Mutating a nanobody against an AbiEii/AbiGii family toxin

The target is a nucleotidyl transferase AbiEii/AbiGii toxin family protein from an Actinomycetes bacterium.

Target sequence: MARQRTQPRFDPYGTLAALERERVTYIVIGAFARVIHGADEITRGIDLTPSTREENLRRLDLALEAINANRPDGREPSLQTTDFDAERVVEVSSDFGEVKIVPYPEGTRGYDDLRRAVTREPIGHGLRPSIASPGDLARMLSALGRERDIPKLLAMRRLIELDRGWTIER

Starting nanobody, numbered sequentially along the chain: EVQLQASGGGLVQPGGSLRLSCAASGIILSDAIVSWYRQAPGKQREVVATILNSGSTNYQDSVEGRFTISRDMAKNTVYLQMNSLKPEDTAVYFCNALVISRSLGSYWGQGTQVTVSS

Backbone model:
């Protein structure tokens, strides 16, 4: 619960702690993942690609319930019964900010595709979430094909070069 | 092996035009994000124009309306048409291809000098 004296804001630690507590299998993607890799972006939420196994979706529903996550119309998410072909992104608002559940991000085949290159990144508070690789994050952005994402892709180019030990200042 | 060959630089008077070419082998440029960068003496390399594999483009504010990035799929070549050139456009120009795949790669061409002088 947010306290009276604090302004509720985006708090990724609350969301991630709930996911870890319920032992959800997931990968952090999107803007927050890019920020963890060093991108200079503003984000108000966390985007996730979960494993779509039935048991994992059950655990994810429990974690979302624990943080009072609701769809825009006020309904609880019910990922166990969601047809992800019809609803490709499930957006919820929670006590800790926005959460987007994206089982099959554009340009990918979902969790099993992305997990091959994930890294576990320390972000503080004892949390080490699985983060999509810079290459996979660039792949997802590129697949959207949007002009406004070009600066983000160019920032990812620099991070990708650093990840591979390349330097551009020489 | 991937190779990018940038060419088309030269000396031109203010108000003139040049067309730079970035020809590739070892990759298909229409599957890559291709950017032109420039670096003036003593300055950091900066992006000038980018074309996505989708065909969407983006330009630095100082060149928008004067520069056009395009590609020729048959020649596996990306172009930068530079019109209304100004002395501040003087720089070494580089092309970069960012290949988005499981084996992500960033590839640079050699620079080509553009000099805009009276």
């Amino acid at each position: 619960m947010a306290r009276q004296r604090t302004q509720p804001r985006f708090d990724p630690y609350g969301t991630l702690a709930a996911l870890e507590r319920e032992r959800v299998t997931y990968i952090v993607i999107g803007a927050f993942a890019r920020v963890i890799h060093g991108a200079d972006e503003i984000t108000r939420g966390i985007d996730l690609t979960p494993s779509t196994r039935e048991e994992n979706l059950r655990r994810l529903d429990l974690a979302l319930e624990a943080i009072n996550a609701n769809r825009p119309d006020g309904r609880e998410p019910s990922l166990q019964t969601t047809d992800f072909d019809a609803e490709r992104v499930v957006e919820v608002s929670s006590d800790f900010g926005e959460v987007k559940i994206v089982p099959y991000p554009e340009g990918t085949r979902g969790y099993d595709d992305l997990r091959r290159a994930v890294t576990r990144e320390p972000i503080g508070h004892g949390l080490r979430p699985s983060i999509a690789s810079p290459g996979d994050l660039a792949r997802m952005l590129s697949a959207l094909g949007r002009e406004r994402d070009i600066p983000k892709l160019l920032a990812m180019r620099r991070l990708i070069e650093l990840d591979r030990g390349w330097t551009i200042e020489r | 092996e991937v190779q990018l060959q940038a060419s088309g630089g030269g000396l031109v008077q203010p108000g003139g035009s040049l067309r730079l070419s970035c020809a590739a082998s070892g990759i298909i440029l229409s599957d890559a994000i291709v950017s032109w960068y420039r670096q003036a003496p003593g300055k950091q390399r900066e992006v000038v124009a980018t074309i996505l594999n989708s065909g969407s483009t983006n330009y630095q504010d100082s060149v928008e309306g004067r520069f056009t990035i395009s590609r020729d799929m048959a020649k596996n070549t990306v172009y930068l048409q530079m019109n209304s050139l100004k002395p501040e456009d003087t720089a070494v120009y580089f092309c970069n291809a960012l290949v988005i795949s499981r084996s992500l790669g960033s590839y640079w061409g050699q620079g080509t000098q553009v000099t805009v002088s009276s």

All structures and binding outcomes here are computed predictions, and none comes from an assay.

The first mutant, S35F+L52V, scores far below the starting nanobody. Originally, binder S35 in CDR1 just grazes target L154, while L52 in CDR2 rests against target G145 and I150. The mutant has no reliable docked position. Phenylalanine may be too bulky, or valine too short to preserve the packing, but the two effects cannot be separated.

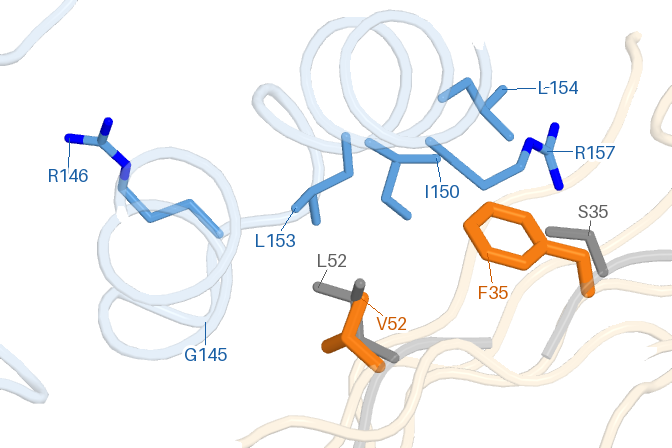
S35F and L52V near target G145, I150 and L154, with old side chains in gray, new ones in orange and target residues in blue. Throughout, dashed lines are the polar contacts of just the one model drawn; only those that persist from model to model count as bonds in the text.

I33L+L98K is predicted to be damaging, so the start remains the current lead. There, binder I33 lies against target L153, and L98 in CDR3 against target R157. The mutant's placement is uncertain, though a lysine beside that arginine could cause charge repulsion.

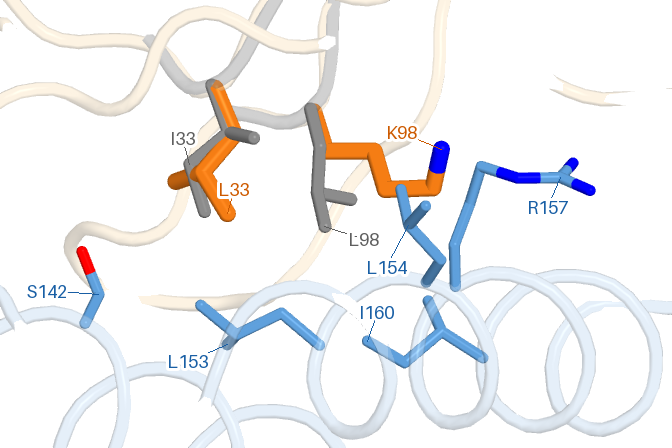
I33L and L98K overlaid on the earlier pose, near target L153 and R157.

N58K scores above the start and becomes the current lead. The CDR2 asparagine touches only target I150, whereas lysine also reaches E147 and P151. The longer chain probably covers more of this helix. Its positive charge may also suit E147, although no salt bridge is modelled.

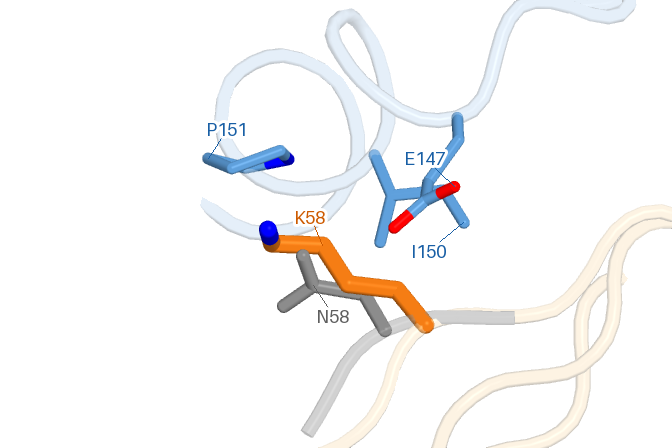
N58K beside target E147, I150 and P151.

R102H+S106T, both in CDR3, is predicted to be severely damaging. In the current lead, R102 forms a salt bridge with target D113 and hydrogen bonds to its backbone, while binder S106 hydrogen bonds to target E161. The mutant cannot be placed with confidence. Histidine lacks arginine's reach and dependable charge, and threonine adds a branch, so either could contribute.

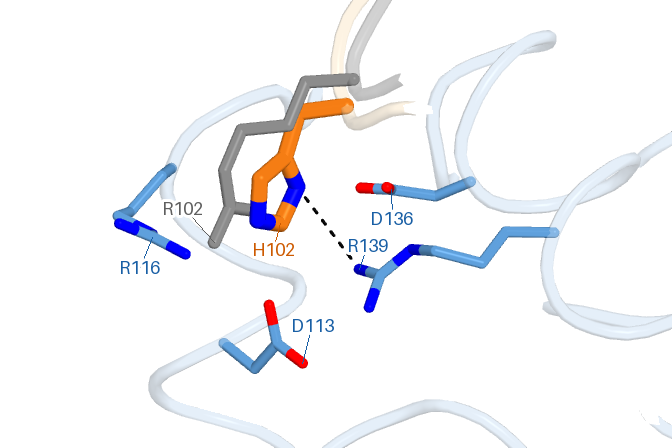
R102H among target D113, R116, D136 and R139.

N96Q scores far below the current lead. This CDR3 asparagine only brushes target R157 and E161, yet lengthening it by one carbon leaves no convincing complex. Such light contacts do not explain the drop.

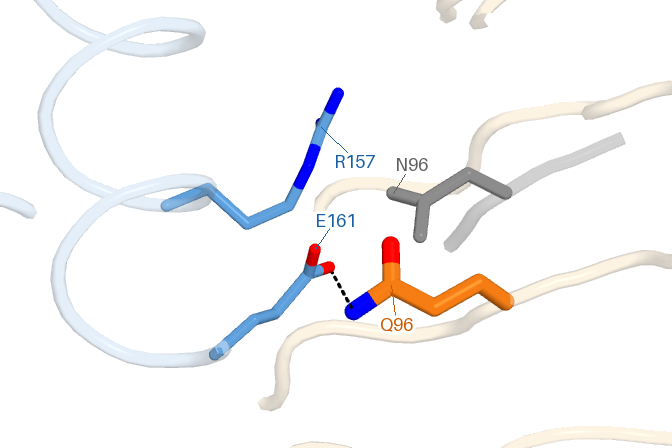
N96Q near target R157 and E161.

T50V is predicted to be highly damaging. Binder T50 in CDR2 sits against target I150, and with valine the docking becomes uncertain. The two side chains have nearly the same shape, which suggests that the hydroxyl matters, though it has no modelled hydrogen bond to the target.

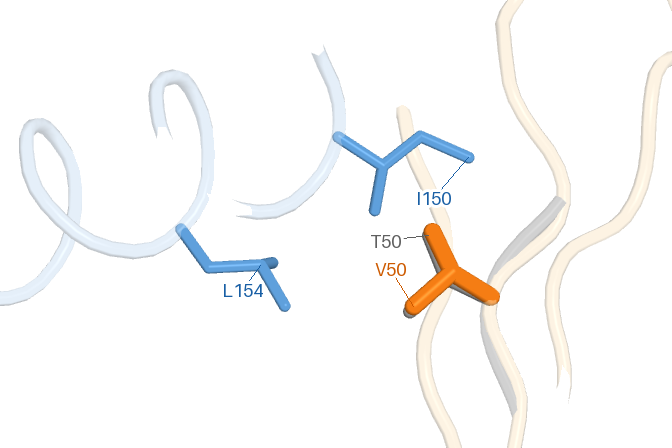
T50V overlaid on the earlier pose, beside target I150 and L154.

With N96D, the nanobody scores far below the current lead and has no dependable binding position. Aspartate keeps asparagine's size but brings a negative charge near both target R157 and E161. Since changing either length or charge is costly, N96 may help hold the nanobody's own structure.

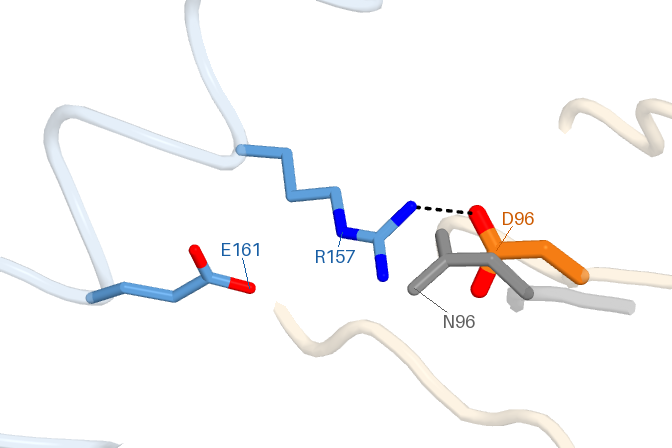
N96D near target R157 and E161.

R102K+Y107D is predicted to be very damaging, and the mutant's contacts cannot be read reliably. Lysine keeps the positive charge but may not reproduce arginine's hydrogen bonding at target D113. Binder Y107 in CDR3 only skims target W166, but trading its ring for an acid could also unsettle the loop.

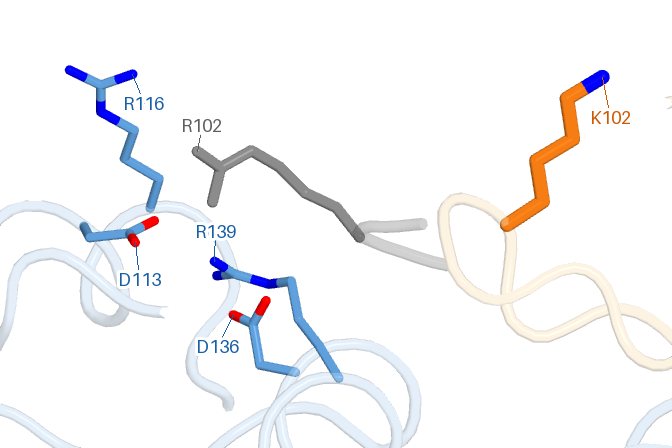
R102K overlaid on the earlier pose, among target D113, R116, D136 and R139.

S56T+S103G scores far below the current lead. Binder S56 in CDR2 hydrogen bonds to the backbone of target G145, and S103 in CDR3 has glancing contact with target G135 and R164. No trustworthy complex emerges. Threonine retains a hydroxyl, while glycine might make CDR3 too flexible, but the pair leaves the cause open.

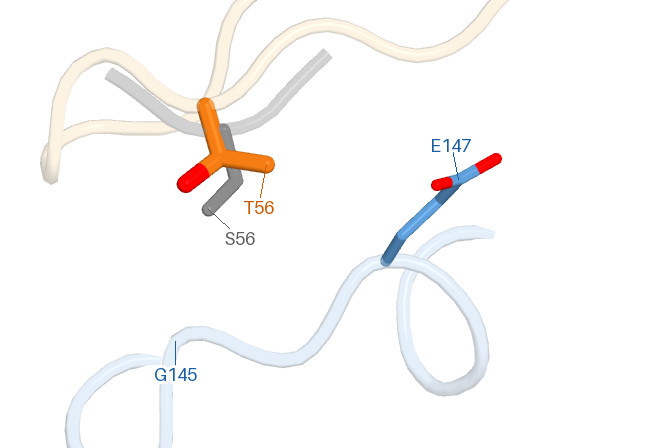
S56T overlaid on the earlier pose, near target G145 and E147.

L52M+S56T is predicted to be advantageous, and both mutations join K58 in the current lead. M52 keeps leucine's contacts with target G145 and I150 and adds S142. Binder T56 preserves the backbone hydrogen bond to target G145 and now leans on E147. Either addition could improve the fit of CDR2, and threonine is evidently acceptable at 56 in this combination.

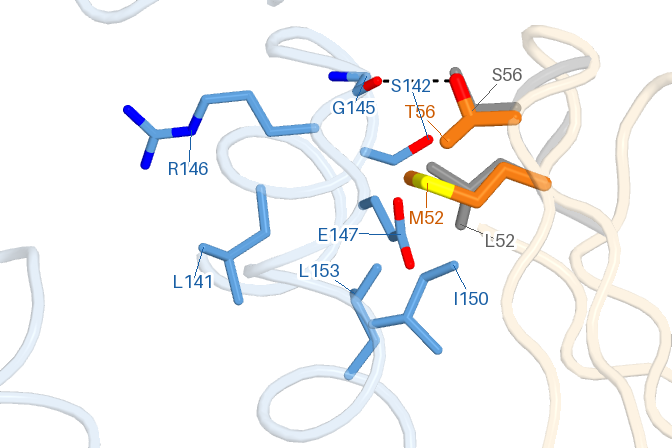
L52M and S56T with target S142, G145, E147 and I150.

K58R+S106L scores far below the current lead. R58 keeps lysine's packing and gains a salt bridge with target E147. Binder L106 presses against target R157 and E161 but loses serine's hydrogen bond to E161. A greasy group among those charges is a plausible cost, though neither mutation is tested alone. A new salt bridge does not guarantee a better design.

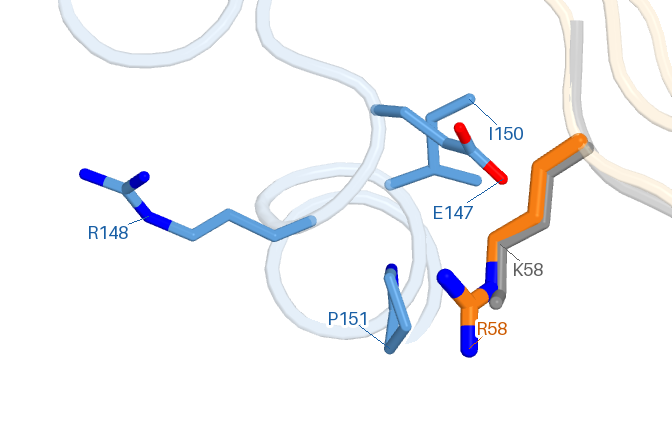
K58R beside target E147, R148, I150 and P151.

T56G+L104E is predicted to be strongly damaging, with no well-defined complex. Glycine removes the binder side chain that meets target G145 and E147. In CDR3, L104 occupies a largely nonpolar patch of target P134, G135, A138 and I160, where burying a glutamate would probably be costly.

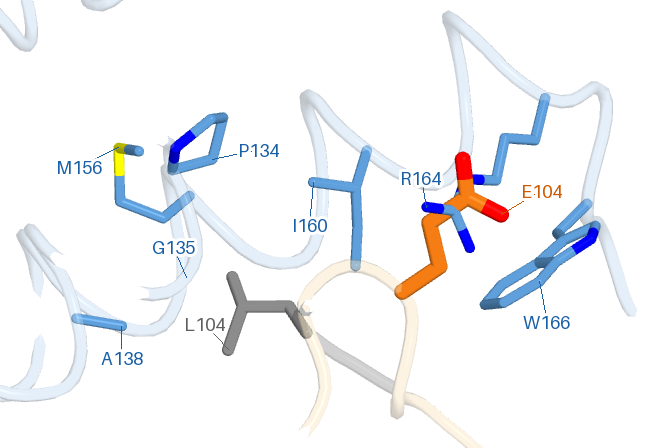
L104E overlaid on the earlier pose, near target P134, G135, A138 and I160.

S54N+T56V scores above the current lead and replaces it. V56 stays against target E147 but cannot make threonine's hydrogen bond to the G145 backbone. Binder N54 now bonds to that backbone, which the shorter serine hardly reached. The two CDR2 positions appear to share out the work that T56 did alone. Elsewhere, binder R102 gains packing with target R116, and the backbone of binder L104 hydrogen bonds to target R164.

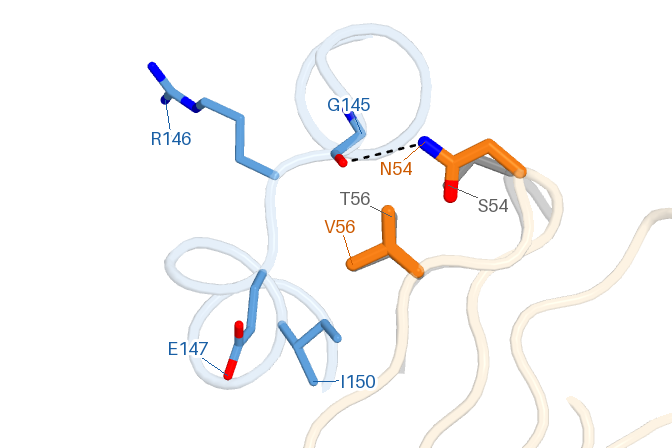
S54N and T56V with target G145, R146, E147 and I150.

L98I+R102L is predicted to be heavily damaging. I98 still meets target R157 but loses L153, and binder W108 loses contact with target I168. L102 makes no lasting contact, giving up arginine's salt bridges to target D113 and D136. That loss looks the likelier cause, although the pair does not isolate it.

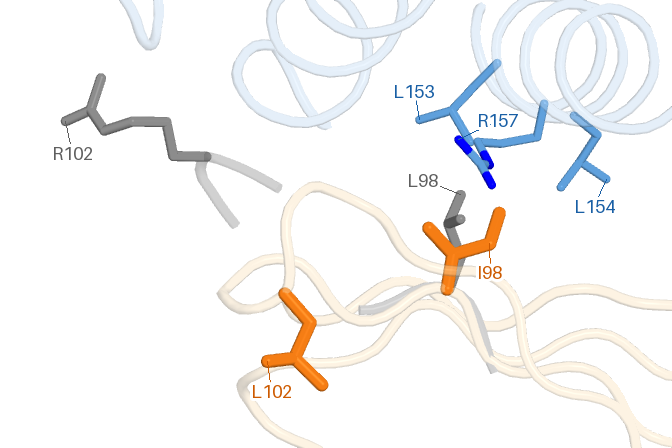
L98I and R102L, with the old binder overlaid on the new pose and target L153, L154 and R157 drawn.

I33L+G105T scores above the current lead, and both mutations are kept. In CDR1, leucine rests on target L153 just as isoleucine did. In CDR3, threonine is as marginal a neighbor of target I160 as glycine was. The contacts do not account for the gain.

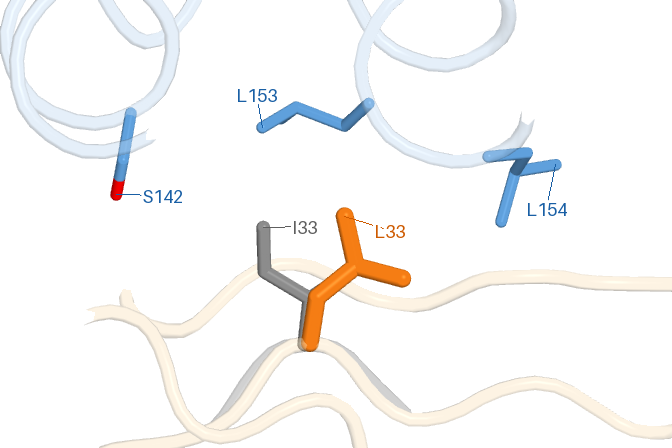
I33L near target S142, L153 and L154.

M52Y+L98V scores far below the current lead, in which M52 fits against target G145 and I150 and binder L98 against target R157. The mutant has no reliable placement. A rigid ring may crowd a spot that accepts leucine or methionine, and valine may be too short at 98.

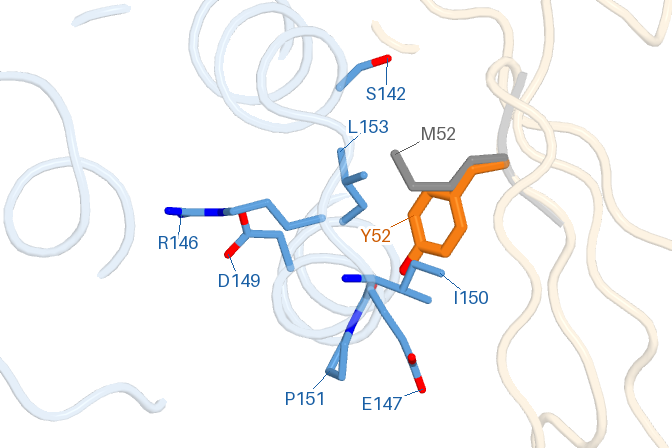
M52Y overlaid on the earlier pose, near target S142, E147, I150 and L153.

The best design overall carries I33L+L52M+S54N+S56V+N58K+G105T. It scores far above the start, and its interface is predicted with confidence.

Final sequence: EVQLQASGGGLVQPGGSLRLSCAASGIILSDALVSWYRQAPGKQREVVATIMNNGVTKYQDSVEGRFTISRDMAKNTVYLQMNSLKPEDTAVYFCNALVISRSLTSYWGQGTQVTVSS

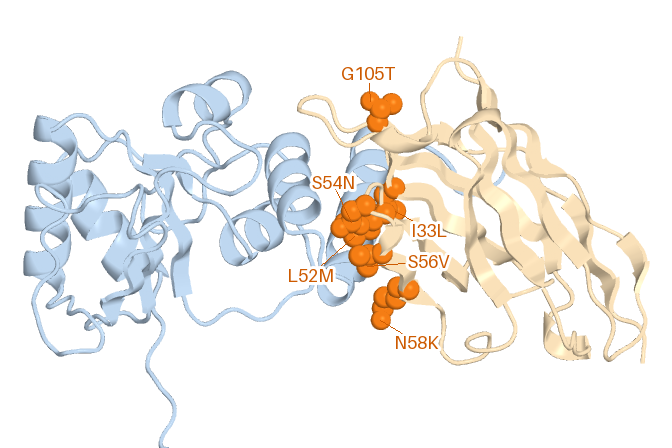
The final complex, with the target in pale blue, the binder in pale orange and side chains that differ from the start as orange spheres.

Against this target, the predictions favor a CDR2 that follows the target surface from G145 to P151. That means a flexible nonpolar methionine at binder position 52, a long lysine at 58, a small branched residue at 56, and a hydrogen bond to the target G145 backbone from either 54 or 56. Nearby, an aliphatic residue at binder position 33 covers target L153.

In CDR3, they favor keeping arginine at 102 for target D113 and D136, leucines at 98 and 104 for packing, and serine at 106 for target E161. The evidence for these comes from paired mutations. Binder I100 and framework residues such as Y37, V47 and W108 also carry the modelled interface, but are never varied.

The clearest changes to avoid are T50V, N96Q and N96D, each predicted to be very damaging by itself despite looking conservative. The paired mutants also caution against aromatic rings at binder positions 35 and 52, charges at 98 and 104, beta-branched residues at 98, and glycine at 56 or 103.